# Editing a minibinder against an acyl-CoA thioesterase

The starting design is a 71-residue minibinder that lies along an exposed strand of an acyl-CoA thioesterase from a Rhodospirillales bacterium.

Target: MSAWKETVRAVVFPWHCDQFGHMNVRWYAHWLDDAAFHVWAANGVTFRRMRELGVHTVSARTTTDFVRELVAGDMVVVWSAFSRLGRSSVTYQHRMRSVETGIEHARQEAIEVFFDPATRKSAPIPDEFRAAIEPMLVDPASAPD

Starting binder: GNITVTVIVIFYDKDGEVISEIEFEIPEDDYDEFLRQLLSSFSLRFTLTQDNDFDDDGNVDKIILEFKFKN

Predicted structure:
């Protein structure tokens, strides 16, 4: 799974859970947000380097499926990969899974756009980032079980 | 904060029909906690789509949240 990177690993504790013993949806969202920062770094792209190049990314769209309950004592892992490159946009995927069973509990697709804060307009993906990400692109349908 | 964002929340039933639509403004800095509080109100299973629209200065002007329940 070299193209799919482990971006988050976490334990569900009782304080993550509601009165029915299920992890609150806000914690799914929390760890998917963490995964978003990690997917860049796992592919050799840091926010420090973006600043040095004078570009940022902004979120254009996310689509999240909240699929299956988690309970205290469960362990989760998020696998993440890039799935598409446009001129200024990137799309990446997250799959939140149980460590013990491999079952998918949530998944997310995210679209971000490179942006030049000086001009306040979209900007092309820097060549070095394109070179780092392009060989790692996946078909979202190929996500590991 | 000083910058506000328009938030539109749309709820769809399993057949894709709109149940309700709510529009309001909040300070941009409050959005993340607002979303986390909103998500705390729901049980699985559903799909959430967030679309961000930007103004000419590159700031988020409008956020559209679509909740699609699967029952």
């Amino acid at each position: 799974m070299s193209a799919w990177k482990e971006t988050v690993r976490a334990v569900v504790f009782p304080w993550h859970c509601d009165q029915f013993g299920h992890m609150n949806v806000r914690w799914y969202a929390h760890w998917l947000d963490d995964a978003a920062f990690h997917v860049w770094a796992a592919n050799g792209v840091t926010f420090r380097r973006m600043r040095e190049l004078g570009v940022h990314t902004v979120s254009a769209r996310t689509t999240t499926d909240f699929v299956r309950e988690l309970v205290a004592g469960d362990m989760v892992v998020v696998w993440s990969a890039f799935s598409r490159l446009g001129r200024s946009s990137v799309t990446y995927q997250h799959r939140m899974r149980s460590v013990e069973t491999g079952i998918e509990h949530a998944r997310q697709e995210a679209i971000e756009v490179f942006f030049d804060p000086a001009t306040r307009k979209s900007a092309p993906i820097p060549d070095e980032f394109r070179a780092a990400i392009e060989p790692m692109l996946v078909d979202p349908a190929s996500a590991p079980d | 904060g000083n910058i506000t964002v328009t938030v539109i929340v749309i709820f769809y039933d399993k057949d894709g029909e709109v149940i309700s639509e709510i529009e309001f403004e909040i300070p941009e800095d409050d959005y993340d906690e607002f979303l986390r509080q909103l998500l705390s109100s729901f049980s699985l299973r559903f799909t959430l789509t967030q679309d961000n629209d930007f103004d000419d200065d590159g700031n988020v002007d409008k956020i559209i949240l679509e909740f699609k329940f699967k029952n």

The binder's third strand pairs backbone to backbone with target A60, T62, T64 and F66, while its first helix meets target N24, V25, R26 and D33. All structures and binding outcomes here are computed predictions, not laboratory measurements.

Each candidate edits the best binder so far, called the reference. Residues belong to the binder unless marked as the target's.

## E33D and D51M

E33 forms a salt bridge with target R26, and D51 with target R61. What is expected from E33D with D51M?

Binding is likely much impaired, and the model cannot place the binder reliably. Shortening one acid and removing the other may undo both bridges.

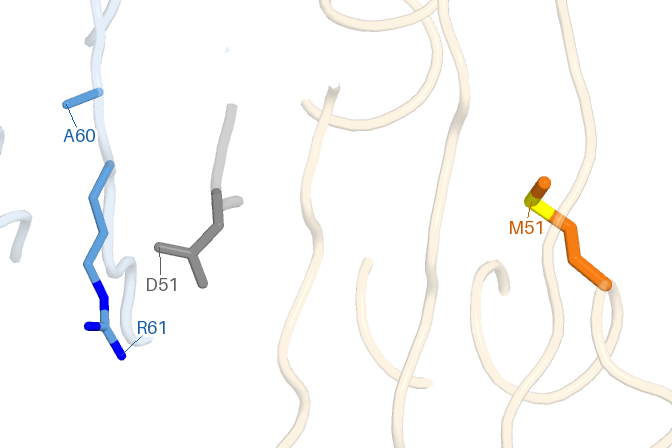
D51M overlaid on the reference pose near target A60 and R61, with the old side chain gray, the new orange and the target blue. Only one of the repeated predictions is pictured each time, with dashes for its possible hydrogen bonds; the description keeps to bonds found in a majority of the models.

## T49I

T49, on the pairing strand, touches target R61 and hydrogen-bonds to target T63. How would affinity compare with T49I?

Predicted affinity is lower. Isoleucine touches both residues without the hydrogen bond, and S40 loses its bond to target N24. The extra bulk may nudge the binder out of position.

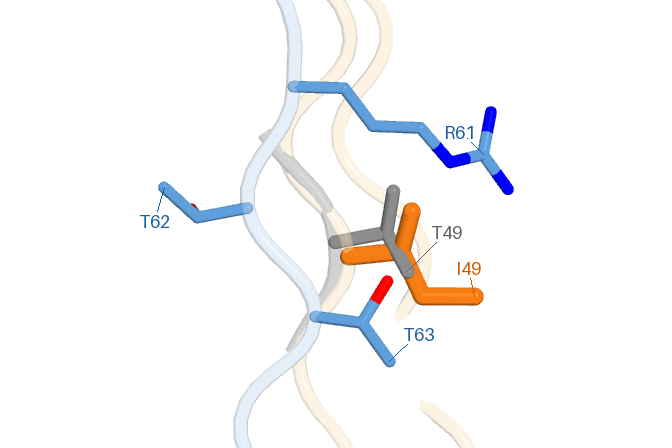
T49I beside target R61, T62 and T63.

## S40K and R45M

S40 hydrogen-bonds to target N24. R45 rests against target V67 and bonds to its backbone, near the like-charged target R68. What follows from S40K with R45M?

Decline, and a steep one, is predicted. No dependable pose emerges. Lysine may be too long for serine's place, though neither edit is tested alone.

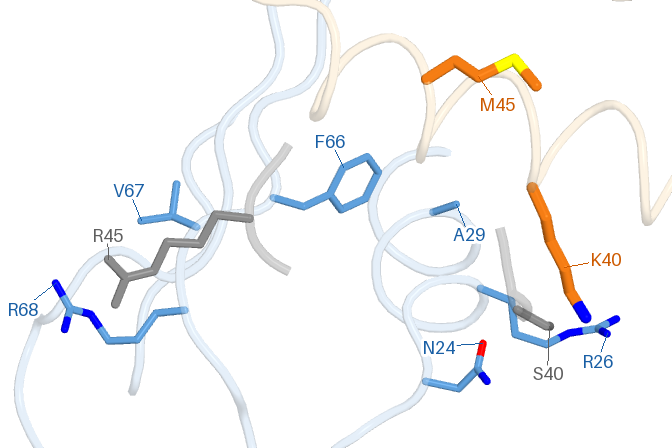
S40K and R45M overlaid on the reference pose near target N24, R26, V67 and R68.

## S40N and F46W

S40 bonds to target N24, while F46 nestles against target V25 and F66 and pairs with the latter's backbone. Would S40N with F46W hurt binding?

Yes, it is predicted to hurt badly. N40 keeps the bond, but the pose moves and W46 only grazes target T64 and F66. Tryptophan probably overfills this hydrophobic spot.

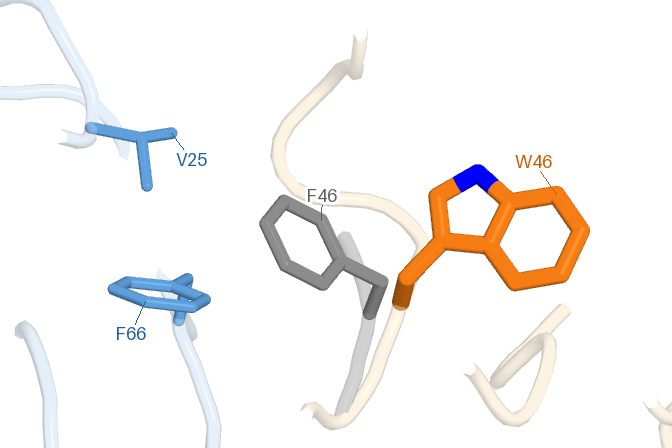
F46W beside target V25 and F66.

## R36Y

R36, in the first helix, lies against target R26 and forms a salt bridge with target D33. What does R36Y do to binding?

It sharply impairs predicted binding, leaving the pose uncertain. The salt bridge may be support that this reference cannot spare.

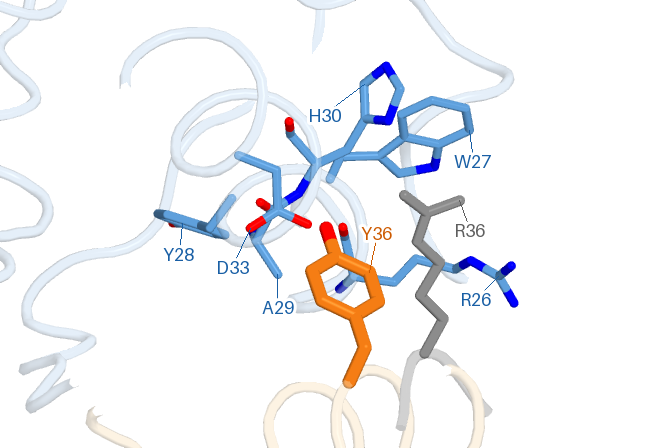
R36Y overlaid on the reference pose near target R26, H30 and D33.

## F46I and N59W

F46 sits against target V25 and F66, and loop residue N59 hydrogen-bonds to target R120. What is the outlook for F46I with N59W?

Binding is likely far weaker, with no convincing pose. Isoleucine may fail to fill the ring's place, or tryptophan may crowd the loop.

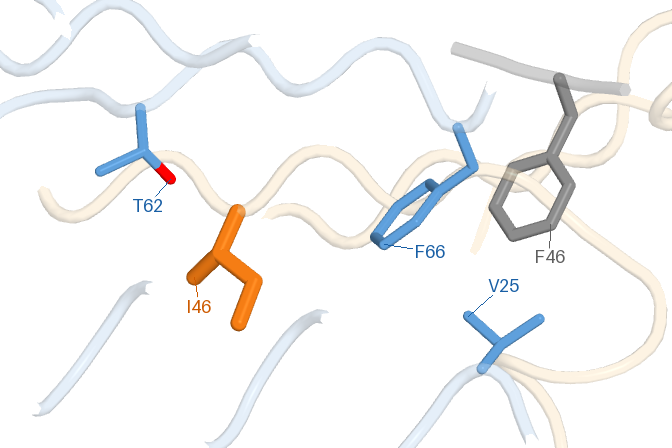
F46I overlaid on the reference pose near target V25, T62 and F66.

## G58V and N59A

G58 just brushes target F115 and R120, and N59 bonds to that arginine. Where would G58V with N59A leave affinity?

It is predicted to be much lower, and the binder finds no clear placement. Alanine cannot make the side-chain bond, and the loop may need glycine's flexibility.

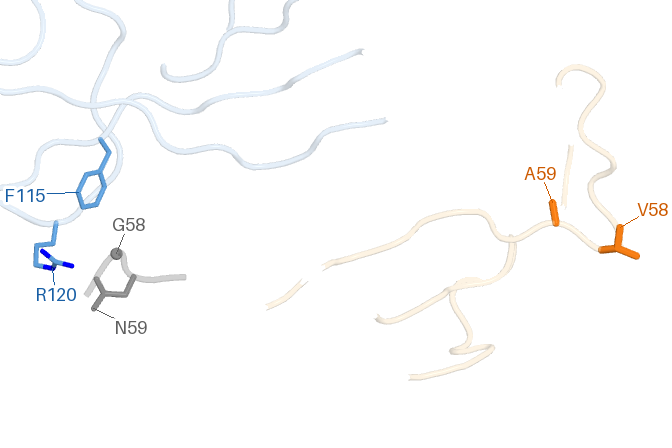
G58V and N59A overlaid on the reference pose near target F115 and R120.

## L44I and G58S

L44, just before the pairing strand, touches target F66, R68 and E69. G58 skims target F115 and R120. Which word sums up L44I with G58S?

Decline: the predicted loss is large and the pose unresolved. Glycine is again replaced, a possible shared cause, but isoleucine's shape could also matter.

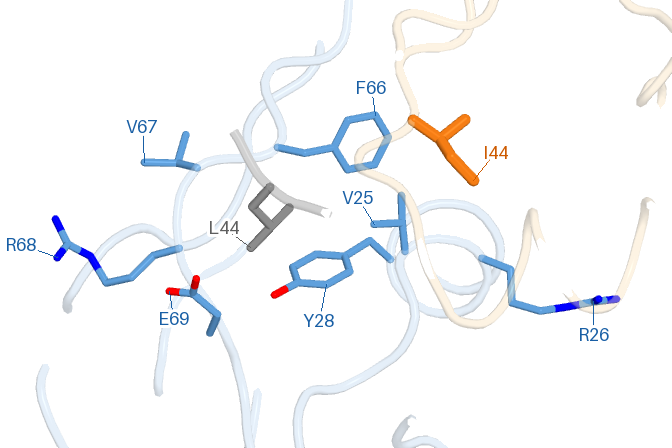
L44I overlaid on the reference pose near target Y28, F66, R68 and E69.

## R36W and T49H

R36 meets target R26 and D33, and T49 meets target R61 and T63. Would R36W with T49H weaken the interaction?

Yes, severely, by prediction. W36 lies against target R26 and W27 without a salt bridge, and H49 bonds to target T63. The pose moves and S40 releases target N24, suggesting the rings fit only by displacing the binder.

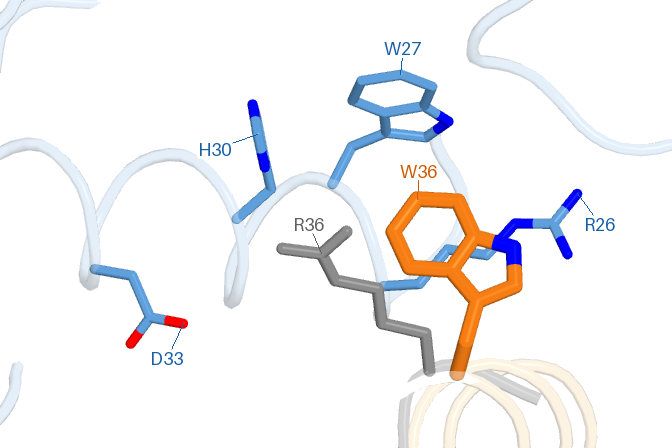
R36W beside target R26, W27, H30 and D33.

## F54Y

F54, toward the end of the pairing strand, rests on target V58. How does F54Y affect binding?

It enhances predicted binding, and this candidate becomes the reference. Y54 keeps that contact and adds a hydrogen bond to the backbone of target S59. The hydroxyl probably helps fasten this end of the strand.

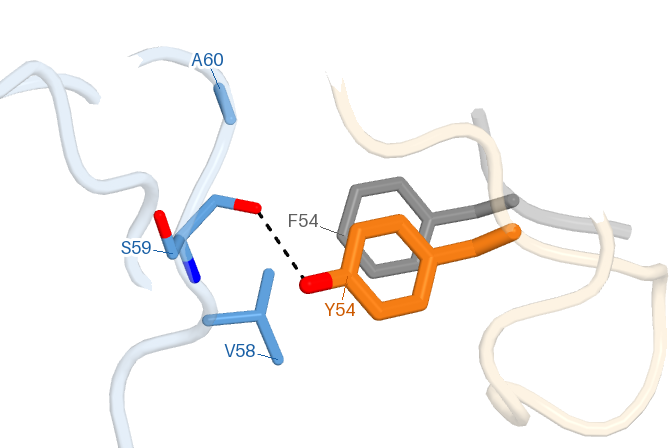
F54Y beside target V58, S59 and A60.

## F46Y and N52P

F46 contacts target V25 and F66, while N52 bonds to the backbones of target S59 and A60. What should be expected of F46Y with N52P?

Binding is likely greatly impaired. Y46 holds target F66 but loses target V25. P52 touches its neighbours without bonding to them, as proline has no backbone NH to donate. Either loss could outweigh the contacts gained elsewhere by L44 and Q50.

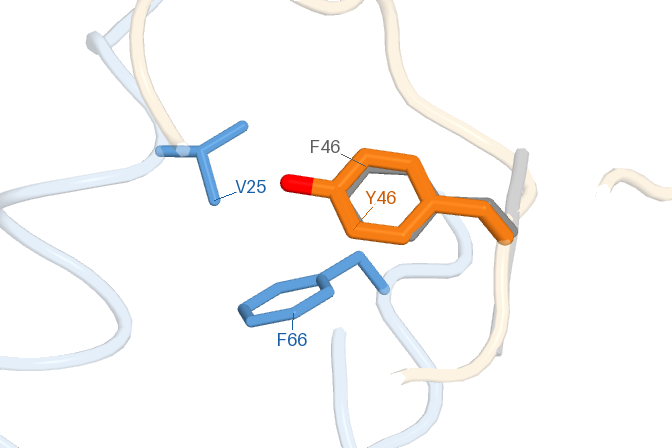
F46Y beside target V25 and F66.

## R36Y and T49V

In this reference, R36 touches target R26, hydrogen-bonds to target H30 and forms a salt bridge with target D33. T49 leans on target R61. How would affinity compare after R36Y with T49V?

Predicted affinity is higher, and both edits carry forward. Y36 spreads across target R26, A29 and H30 and hydrogen-bonds to target D33. V49, about threonine's size, touches target R61 and T63. Since R36Y fared poorly alone, its effect seems to depend on Y54, V49 or both.

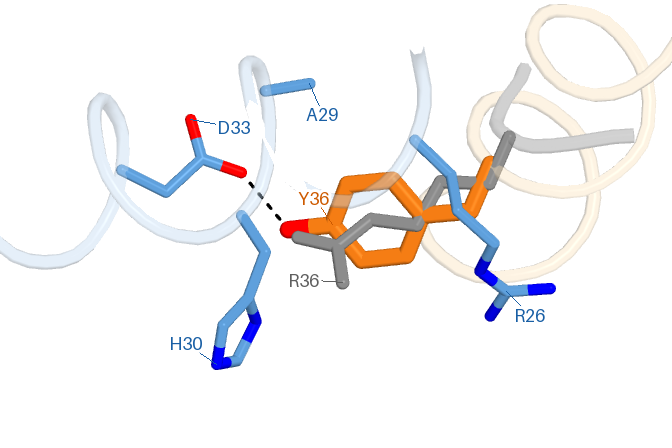
R36Y beside target R26, A29, H30 and D33.

## V49I and K70D

V49 lies against target R61 and T63, while K70 has no lasting target contact here. What comes of V49I with K70D?

Decline, predicted to be large. I49 keeps the same neighbours and D70 stays unengaged, but Y36 loses target A29 and H30, and D57 loses its backbone bond to target R120. As with T49I, isoleucine may be too bulky, though the charge reversal could contribute.

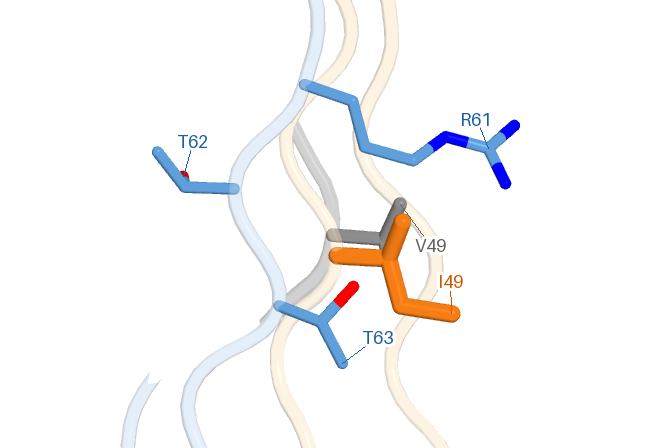
V49I beside target R61, T62 and T63.

## D61T

D61, on the binder's fourth strand, makes no consistent target contact. Would D61T hurt binding?

No, it likely has no real effect, and the reference stays. T61 is also unengaged, which probably explains the tolerance. D57 trades its backbone bond to target R120 for a salt bridge.

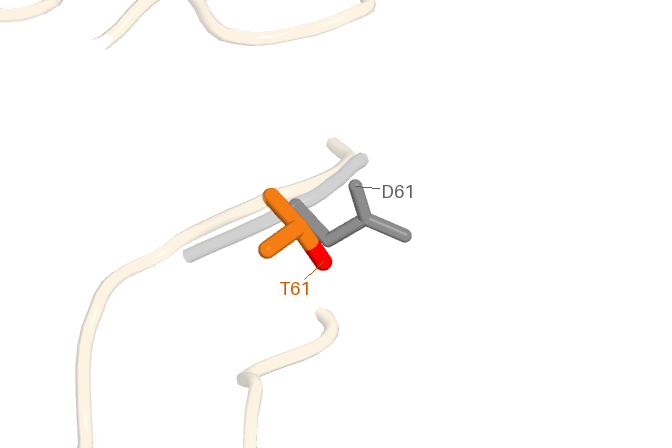
D61T, with no target residue close enough to draw.

## R45Q

R45 now rests against target V67. What does R45Q do to binding?

It leaves predicted binding about unchanged and is not kept. Q45 retains the contact and bonds to the backbone of target V67, while D57 again switches to a salt bridge. Positive charge seems dispensable at position 45.

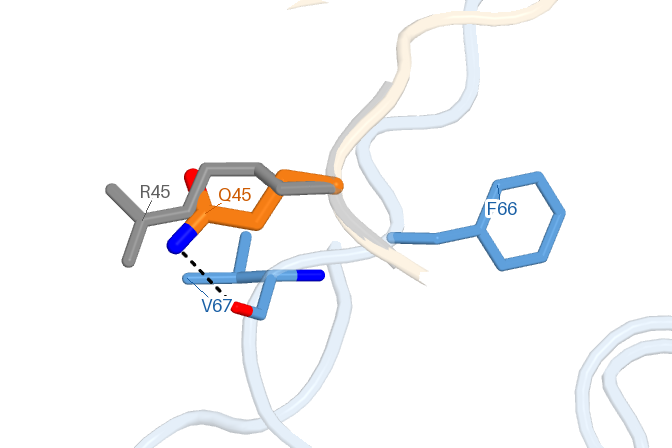
R45Q beside target F66 and V67.

## Q37E and L44V

Q37, in the first helix, only grazes target R26, and L44 touches target F66, R68 and E69. What is the forecast for Q37E with L44V?

Binding is likely improved, and both edits are kept. E37 forms a salt bridge with target R26, and V44 adds target Y28 and V67 to its neighbours. R45 gains backbone pairing with target F66. D57 switches to its salt bridge, and S40 loses its side-chain bond to target N24. Better charge matching, closer seating or both may be responsible.

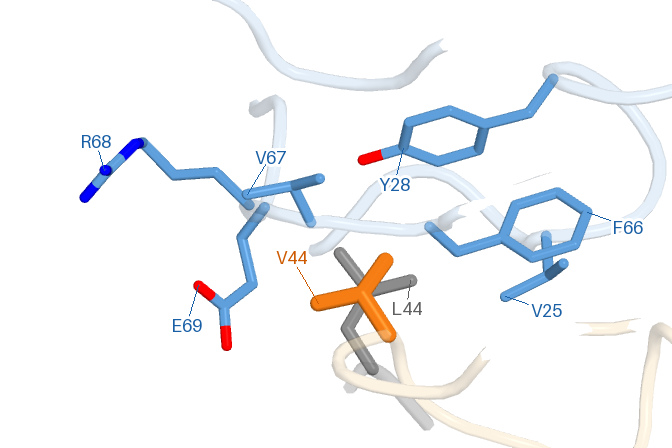
L44V beside target Y28, F66, V67, R68 and E69.

## What this target wants from a binder

The best design carries R36Y, Q37E, L44V, T49V and F54Y. It is predicted to bind far better than the start, with a confidently modelled interface.

Final binder: GNITVTVIVIFYDKDGEVISEIEFEIPEDDYDEFLYELLSSFSVRFTLVQDNDYDDDGNVDKIILEFKFKN

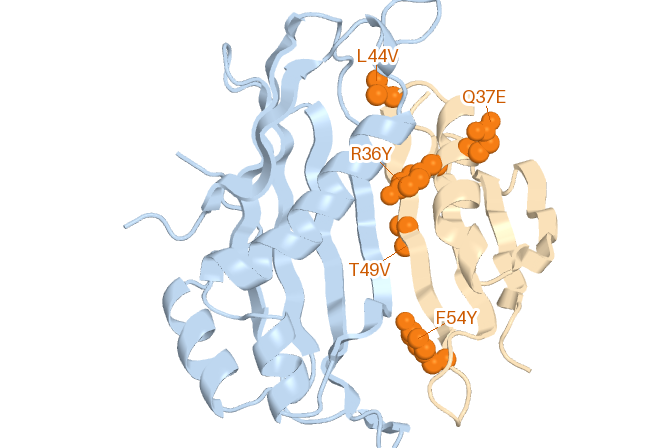
The final complex, with the target pale blue, the binder pale orange and the changed side chains as orange spheres.

The predictions favor an unbroken binder strand paired with target A60 through F66. Along it, they favor phenylalanine at 46 against target V25 and F66, compact valine at 49, and tyrosine at 54 reaching the backbone of target S59. Valine at 44 suits the approach to the strand.

They also favor acids facing the target's arginines: E33 and E37 at target R26, D51 at target R61, and D57 at target R120. Tyrosine at 36 suits the target helix, but is favored only with Y54 and V49 present. Positions 45 and 61 tolerate the neutral polar replacements tried.

The predictions argue against extra bulk at 49. They also caution against proline at 52 and against replacing S40, F46, G58 or N59, although those changes come only in pairs, so their individual costs remain uncertain.